The site on this target, a subtilisin inhibitor domain-containing protein from Streptomyces, poses a problem of mixed chemistry. Its strands place hydrophobic side chains among small polar ones and charged groups, and its loops offer backbone atoms for hydrogen bonding. A binder has to cover the nonpolar surface without burying polar groups unpaired. The binder here is a nanobody (VHH). All structures are models, and every effect on binding is predicted by scoring them, not measured.

Target sequence: MRTATTAAAALMIGFALAAPAQATAEPPHAHPRSAQGLFLSASDAAASWVKGATLNCASAPPDGSHPHTKAACADLAAAGGRFDGLLGERRMCHKKYDPVTVSASGTYLGNPVSWRKTYPNVCVLESKTGSVFRF

Starting nanobody: QVKLQESGGGLVQPGGSLRLSCASSVPTSSLFFMGWYRQAPGKQRELVAGILFDGYAIYADSVKGRFTISRDDAKNTVFLQMNSLTTEDTAVYYCNAFIFVRNVLLKYWGQGTQVTVSS

Predicted starting complex, target first:
């Protein structure tokens, strides 16, 4: 004669643990950042000097510590944003081997940039890169 | 203000090794450049080795193959491993750092640590 099904509702006293403290981990590879900009470097092979500049071609007008922001951004635009595609002015350069290494890192118009190249001297550097590393 | 503290200098025989440390009061990941300069008596201060923000290392010709610079961002410290030392490496070694603040490049120096290579 007649089943009564009593469902026992288990009372869940859940301790909601406080959400773990947010990890305030800074990125392990963080470097000086510009959301739309580049960090440019230049040095000689003997390590007698190191120079740097910032350049933002996404702002209007172009911005940064670069002394020739408009010209540098125009040269990059003409190269389609490709550092390997930079063109300077044709010139005759001396052949003295006094190498310089230049780099670009960060962001150009929303695209990540990581580029480095060595030129046999400053004259060749400027003939191949125009205004971009003239700082 | 960025503060730089050098350590690890001392007296060593020719052919020996030392490791210099430079602790930074700010994250080393935020620095554009961090490096080591040296100054021997009667000479101008010269760059020895440096590391750029992207981890690229540069070396003076006189130390290539003997010295290695490295950066540990977890410790906010830059190291200079110096091997095959000669008496010509005797100098005060200074840590240096560059940082961009609002498009201005600022440069900071440590107090220096003496390295003496002598038999």
């Amino acid at each position: 004669m007649r089943t009564a099904t009593t469902a026992a509702a288990a009372l869940m006293i859940g301790f909601a643990l406080a959400a773990p403290a947010q990890a305030t981990a800074e990125p392990p590879h963080a470097h000086p950042r510009s959301a739309q900009g580049l960090f440019l470097s230049a040095s000689d092979a003997a390590a007698s000097w190191v120079k740097g500049a910032t350049l933002n071609c996404a702002s209007a007008p172009p911005d940064g510590s670069h002394p020739h922001t408009k010209a540098a951004c125009a040269d990059l635009a003409a190269a389609g944003g490709r550092f390997d595609g930079l063109l300077g002015e044709r010139r005759m350069c001396h052949k003295k081997y006094d190498p310089v290494t230049v780099s670009a890192s960060g962001t150009y118009l929303g695209n990540p940039v990581s580029w480095r190249k060595t030129y046999p001297n400053v004259c060749v550097l400027e003939s191949k890169t125009g205004s971009v590393f003239r700082f | 203000q960025v503060k730089l503290q050098e350590s690890g200098g001392g007296l060593v025989q020719p052919g020996g090794s030392l490791r210099l440390s430079c602790a930074s009061s700010v994250p080393t990941s935020s620095l554009f450049f961090m490096g080591w300069y040296r100054q021997a008596p009667g000479k101008q201060r010269e760059l020895v080795a440096g590391i750029l923000f992207d981890g690229y290392a540069i070396y003076a010709d006189s130390v290539k193959g003997r010295f290695t610079i490295s950066r540990d961002d977890a410790k906010n410290t830059v190291f200079l491993q110096m091997n095959s030392l000669t008496t010509e490496d005797t100098a005060v070694y200074y840590c240096n750092a560059f940082i961009f603040v609002r498009n201005v490049l600022l440069k900071y120096w440590g107090q220096g640590t003496q390295v003496t290579v002598s038999s």

Numbering runs sequentially along each chain and follows no antibody scheme. At the start, binder CDR1 lies against target Ser41, Val50 and Gly52, CDR2 reaches from target Pro32 to Arg116, and CDR3 covers target Phe39, Val50 and the stretch from Gly52 to Thr54. The framework meets the target loop at Ala45 to Ala47. Each trial edits the baseline, the best design so far, which is initially this nanobody.

## Trial 1: S30D/F33W

S30D/F33W ranks lower than the baseline and is dropped. Before the edits, binder Ser30 grazes target Ala30 and binder Phe33 rests on target Val50. The variant cannot be placed on the target with confidence, so no contacts show whether the added charge or the larger ring is responsible.

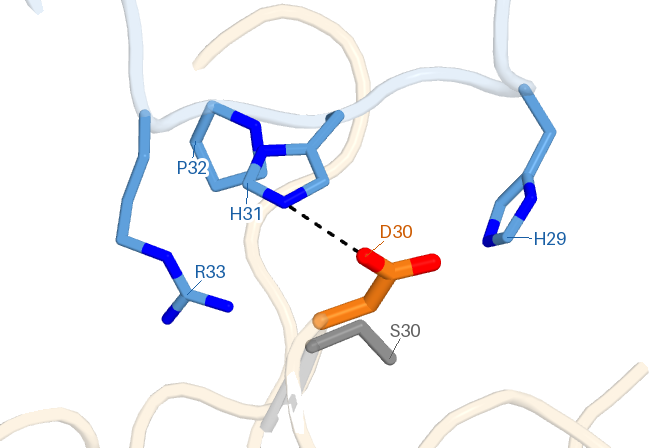
S30D near target His29, His31, Pro32 and Arg33, with the old side chain gray, the new one orange and target residues blue. Here and below, any dashes link polar atoms that lie close in one sampled model; a bond that most other predictions lack is treated as absent in the text.

## Trial 2: L52F/F100V

L52F/F100V is far superior by the score and becomes the baseline. In CDR2, Phe52 keeps the leucine's contact with target Ser41 and adds Val50. In CDR3, Phe100 spans target Phe39, Gly52, Ala53 and Thr54, whereas valine meets only Thr54.

The pose shifts: binder Phe32 leaves target Ser41 and Gly52 and, with binder Phe98, takes over target Phe39 from binder Phe53, while framework Leu47 reaches target Val50. Redistributing bulk may seat the binder better on these hydrophobic side chains, though neither edit can be credited alone.

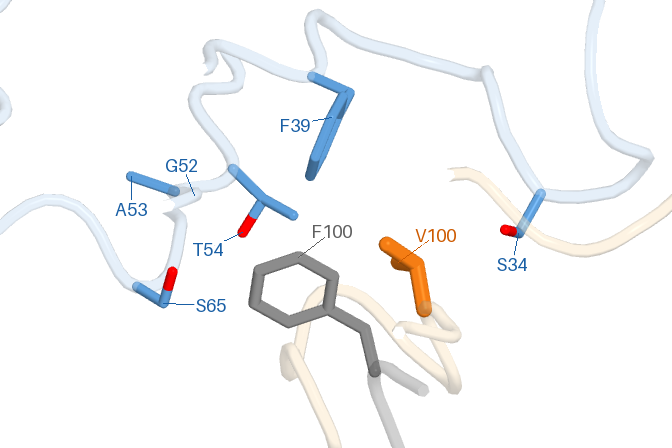
F100V beside target Phe39, Gly52, Ala53 and Thr54.

## Trial 3: N103P

N103P is predicted to weaken binding greatly and is not kept. Asn103 in CDR3 has a backbone hydrogen bond with target Thr54 and another hydrogen bond to target Asp63. In a shifted pose, proline keeps the first, meets target Gly64 and bonds backbone to backbone with target Ser65. The Asp63 bond disappears, however, and binder Val100 replaces Phe98 and Leu105 against target Phe39. Losing the polar amide and disturbing that packing may both contribute.

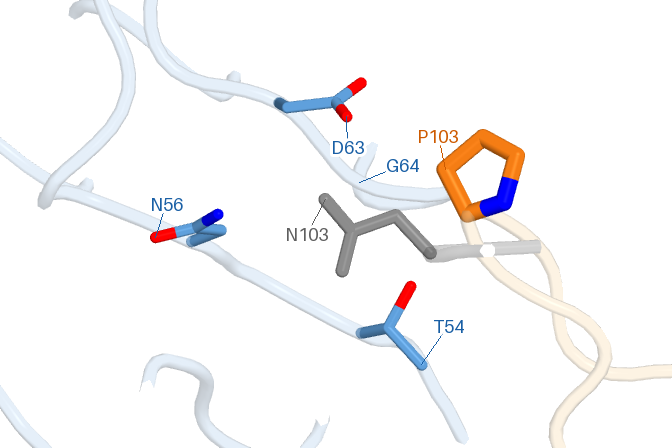
N103P among target Thr54, Asn56, Asp63 and Gly64.

## Trial 4: D54G

With D54G the design ranks far lower, so the baseline stands. Asp54 in CDR2 forms a salt bridge with target Arg116. Glycine makes no lasting contact, and binder Tyr56 also loses target Thr101. The missing charge pair is the likely cost, perhaps compounded by a looser loop.

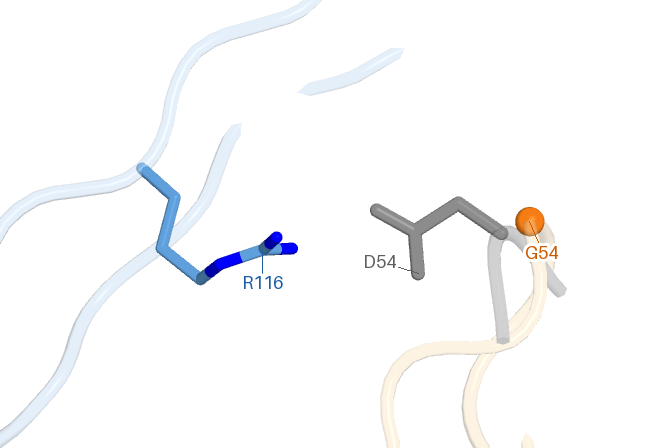
D54G opposite target Arg116.

## Trial 5: R102Y/L105I

The CDR3 pair R102Y/L105I is inferior by the score and is discarded. Binder Arg102 has no stable partner, and tyrosine only brushes target Arg33. Binder Leu105 lies on target Phe39 and Gly52, while isoleucine lies along Gly52, Ala53 and Thr54. As the pose moves, binder Phe98 also leaves target Phe39 and binder Val100 arrives there. Beta branching may suit this patch less well, but the edits are not separated.

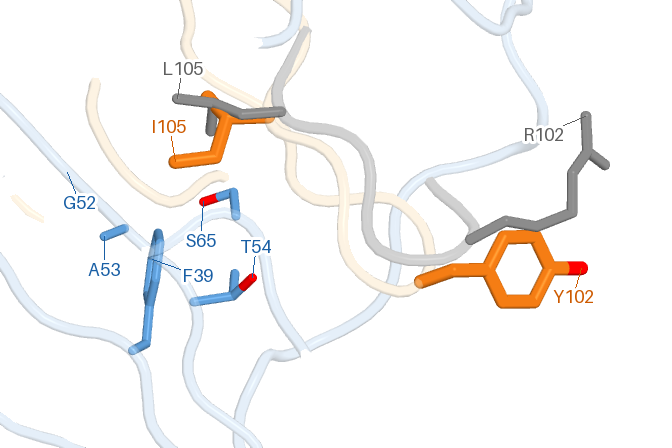
R102Y/L105I with target Phe39, Gly52, Ala53 and Thr54, the old binder overlaid on the new pose.

## Trial 6: F32P/R102Y

F32P/R102Y is predicted to be advantageous, and both edits enter the baseline. In CDR1, Phe32 contacts target Pro32 and Phe39, and the new proline keeps only Phe39. Neither arginine nor tyrosine at binder position 102 holds a contact. Proline may stiffen the loop while preserving nonpolar packing, but the contacts do not explain the gain or assign it to either edit.

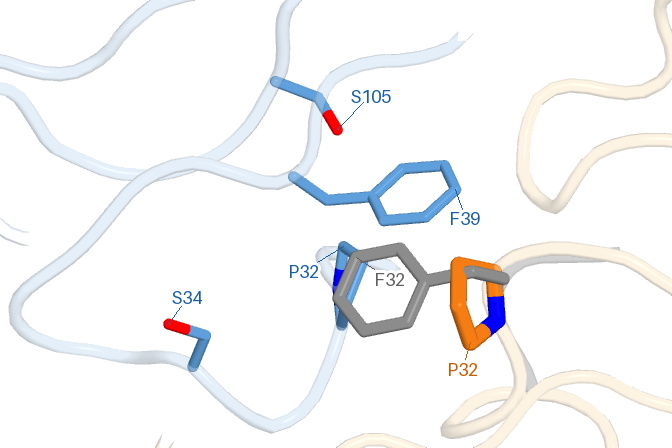
Binder edit F32P beside target Pro32, Ser34, Phe39 and Ser105.

## Trial 7: S29V

S29V leaves the ranking essentially unchanged and is not adopted. Ser29 in CDR1 skims target Ala30, and valine has no persistent contact, which suggests that little is at stake here.

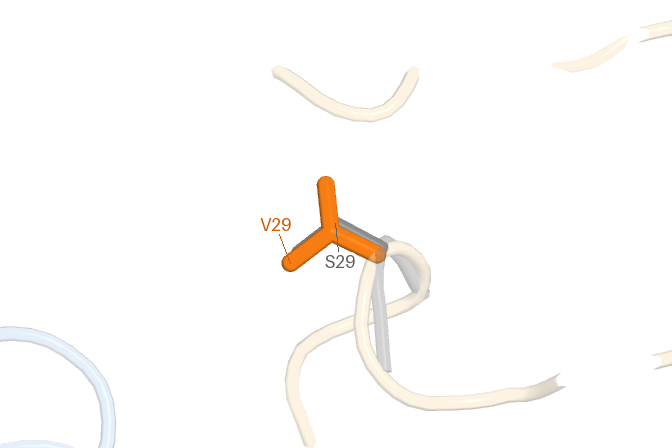
S29V, with the old binder overlaid on the new pose and no target residue near enough to draw.

## Trial 8: S30I

S30I is predicted to be tolerated, without a gain that would change the baseline. Ser30 in CDR1 has no regular partner, and isoleucine just reaches target Ala30. The added hydrophobic surface probably remains mostly exposed.

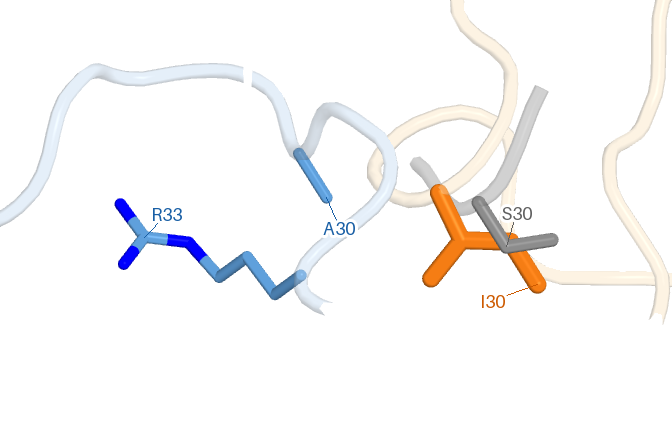
S30I near target Ala30 and Arg33.

## Trial 9: D54P

D54P is predicted to be damaging and is set aside. Proline gives up the aspartate's salt bridge to target Arg116 without a replacement contact, and neighbouring binder Phe53 loses target Ser105. Since both flexible glycine and rigid proline rank lower, the absent carboxylate is the simplest shared explanation.

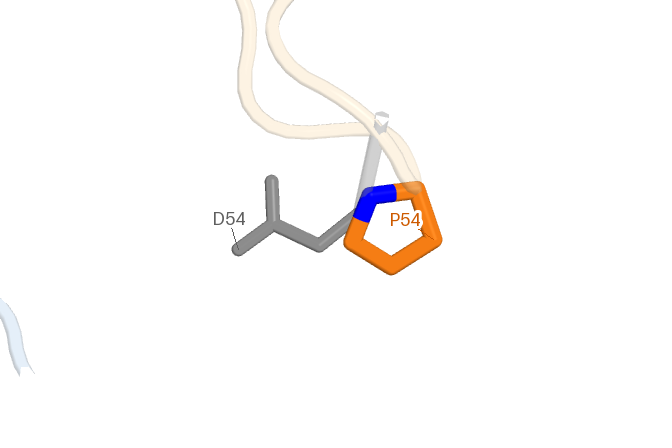
D54P, with the old binder superposed on the new pose and no target residue within drawing range.

## Trial 10: P32W/F53L

P32W/F53L ranks far lower, and neither edit is kept. Tryptophan retains the binder proline's contact with target Phe39 and adds target Pro32. In CDR2, Phe53 sits against target Pro32 and Ser105, but leucine holds neither. The shorter side chain may fail to span that gap, although the bulky tryptophan could also be costly.

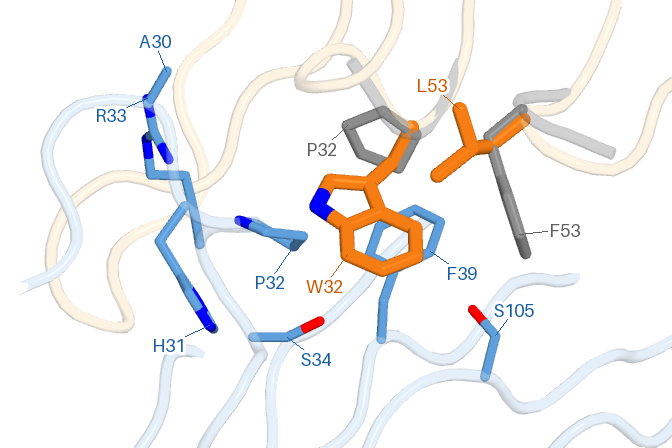
Binder edits P32W/F53L with target Pro32, Phe39 and Ser105.

## Trial 11: S30I/A57T

S30I/A57T scores about level with the baseline, which stays. Unlike the serine, binder Ile30 makes glancing contact with target Pro28, His29 and His31. Position 57 in CDR2 engages the target as neither alanine nor threonine. Both edits appear peripheral.

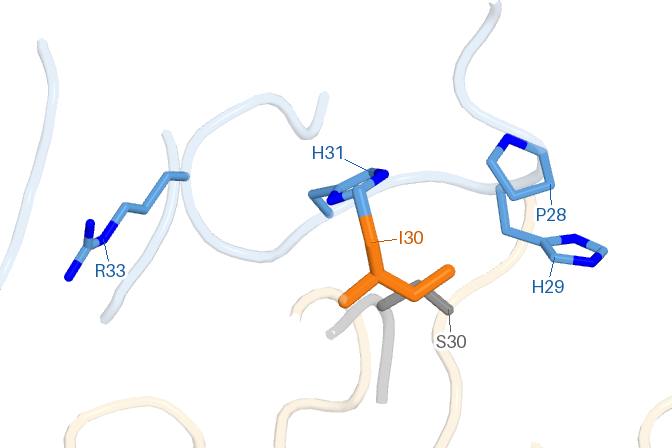
S30I near target Pro28, His29, His31 and Arg33.

## Trial 12: S29A/Y59N

S29A/Y59N is predicted to be neutral and is not carried forward. Binder Ala29 loses the serine's faint contact with target Ala30. In CDR2, Asn59 grazes target Ala45, Ala46 and Ala47 just as tyrosine does, so the ring seems to add little.

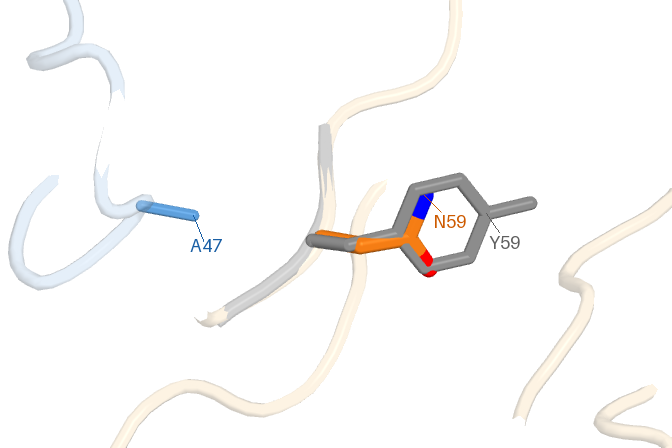
Y59N beside target Ala47, the old binder overlaid on the new pose.

## Trial 13: P32F/F98N

P32F/F98N is far inferior by the score and is rejected. In the baseline, binder Pro32 and Phe98 both press against target Phe39, whereas the variant has no reliable pose. A polar amide would plausibly replace aromatic packing poorly, but its effect cannot be separated from the reversion at binder position 32.

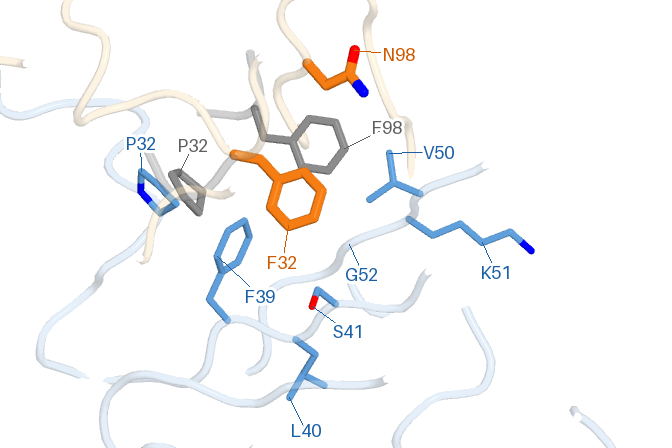
P32F/F98N with target Phe39, Ser41, Val50 and Gly52.

## Trial 14: Y59N

Y59N alone ranks about the same, leaving the baseline in place. Either side chain only skirts target Ala45 to Ala47. In the framework, Leu47 gains contact with target Trp49 and Asp61 forms a hydrogen bond between backbones with target Ala46. Extra modelled contacts thus need not raise the ranking.

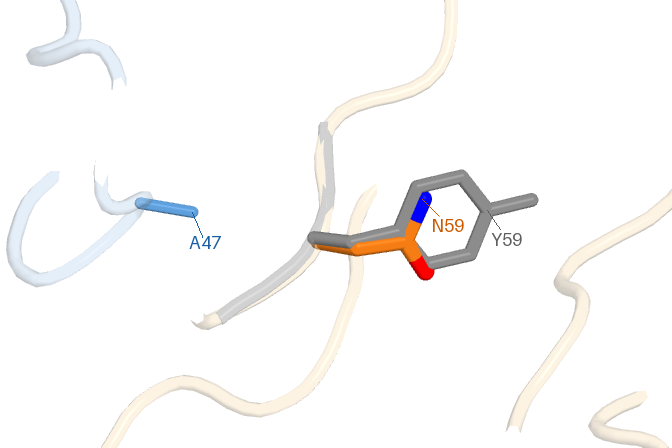
Y59N next to target Ala47.

## Trial 15: V104D

V104D is predicted to strengthen binding and joins the baseline. Position 104 in CDR3 touches target Thr54 only lightly, as valine or aspartate. Its neighbours change: binder Asn103 gains a backbone-to-backbone hydrogen bond with target Ser65, and binder Leu105 gains packing against target Thr54. Aspartate may therefore act indirectly, favoring a loop shape that fits more closely.

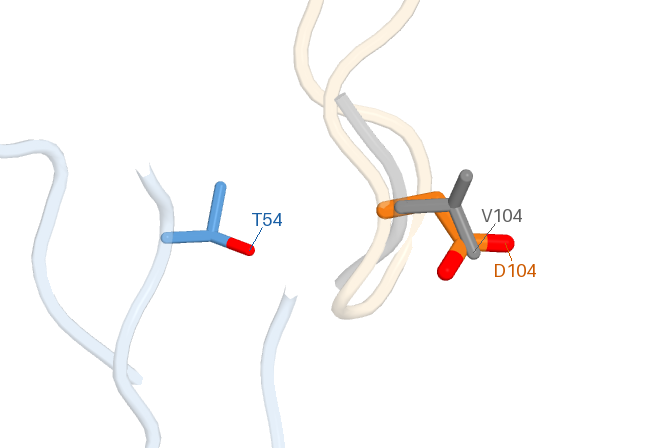
V104D beside target Thr54.

## Trial 16: Y56D

Y56D ranks far lower than the baseline and is dropped. Tyr56 in CDR2 lies against target Thr101 and Arg116. Aspartate still contacts Arg116 and adds a salt bridge to it, and binder Phe52 gains target Val50, but the contact with target Thr101 is lost. With binder Asp54 already paired to the arginine, another carboxylate probably cannot repay its desolvation or replace the ring's broad surface.

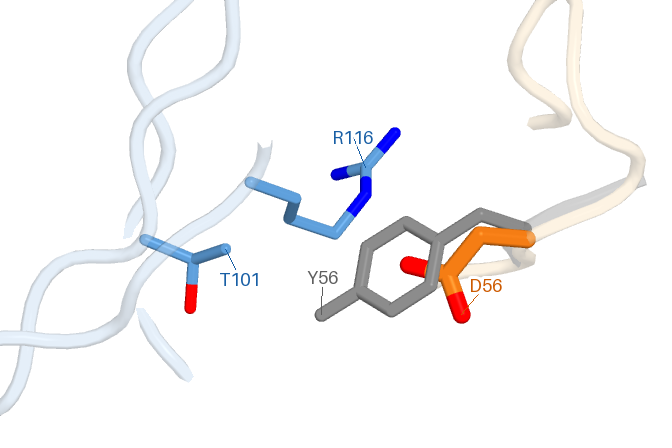
Y56D with target Thr101 and Arg116.

## Trial 17: D54W

D54W is predicted to be severely damaging, and the aspartate stays. Tryptophan exchanges the salt bridge for packing against target Ser103 and Arg116, and the altered pose brings binder Phe52 and Phe98 onto target Val50. This added surface apparently does not compensate for the charge pair, which glycine and proline also lack.

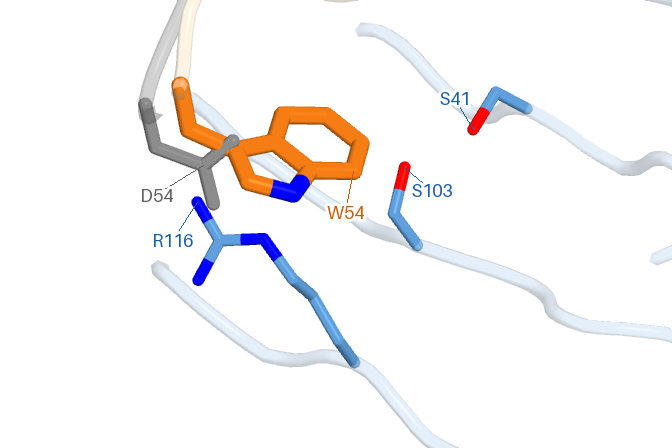
D54W among target Ser41, Ser103 and Arg116.

## Trial 18: F98N/Y102R

F98N/Y102R is predicted to weaken binding greatly and is not retained. Binder Phe98 covers target Phe39 and Gly52, whereas asparagine keeps no stable contact, and binder position 102 has none before or after. The binder shifts, its Ile58 meeting target Val50 and its Asn103 losing packing against target Asp63. Both variants containing F98N rank far lower, which implicates the lost ring, although that edit is never tested alone.

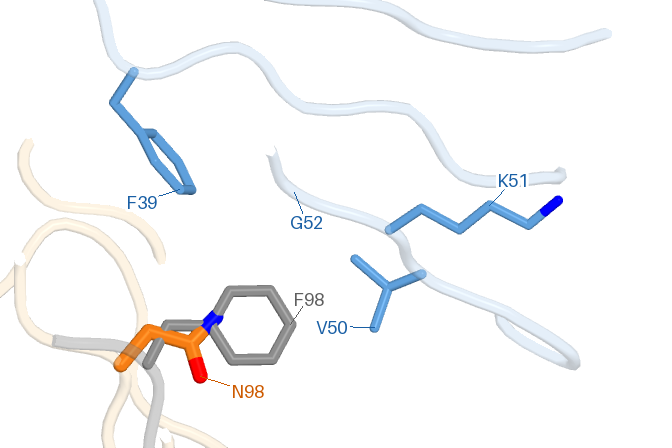
F98N beside target Phe39, Val50, Lys51 and Gly52.

## The resulting design and its interface

The best design is the baseline from trial 15, carrying F32P/L52F/F100V/R102Y/V104D. It ranks far higher than the starting nanobody, and its interface is predicted with confidence.

Final nanobody: QVKLQESGGGLVQPGGSLRLSCASSVPTSSLPFMGWYRQAPGKQRELVAGIFFDGYAIYADSVKGRFTISRDDAKNTVFLQMNSLTTEDTAVYYCNAFIVVYNDLLKYWGQGTQVTVSS

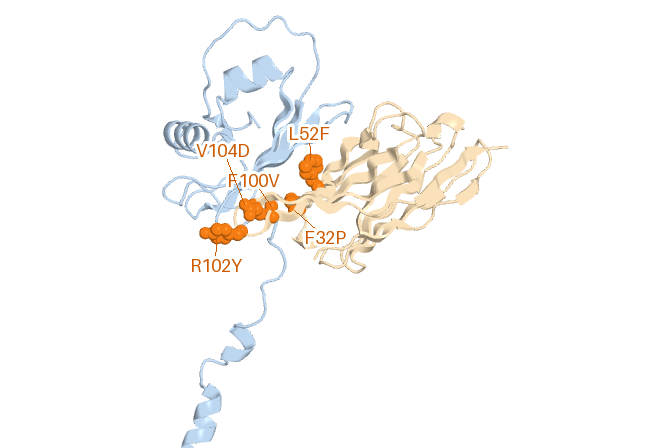
The final complex, with the target pale blue, the binder pale orange and side chains that differ from the start as orange spheres.

The predictions favor meeting target Arg116 with an acid at binder position 54 and an aromatic ring at 56. They also favor asparagine at binder position 103, which hydrogen bonds to target Thr54, Asn56, Asp63 and Ser65, and aspartate over valine at binder position 104. Single edits support each of these preferences.

Paired edits point, less directly, to nonpolar cover of target Phe39 by binder Pro32, Phe98 and Leu105, and to a compact binder Val100 on target Thr54. They likewise favor binder Phe52 on target Ser41 and binder Phe53 on target Pro32 and Ser105. Binder Phe33 and Leu47 cover target Val50 in the model.

The predictions argue against removing the charge at binder position 54, substituting an acid at 56 or a proline at 103, and probably against losing the rings at 53 and 98. The edits tried at peripheral binder positions 29, 30, 57 and 59 bring no predicted benefit.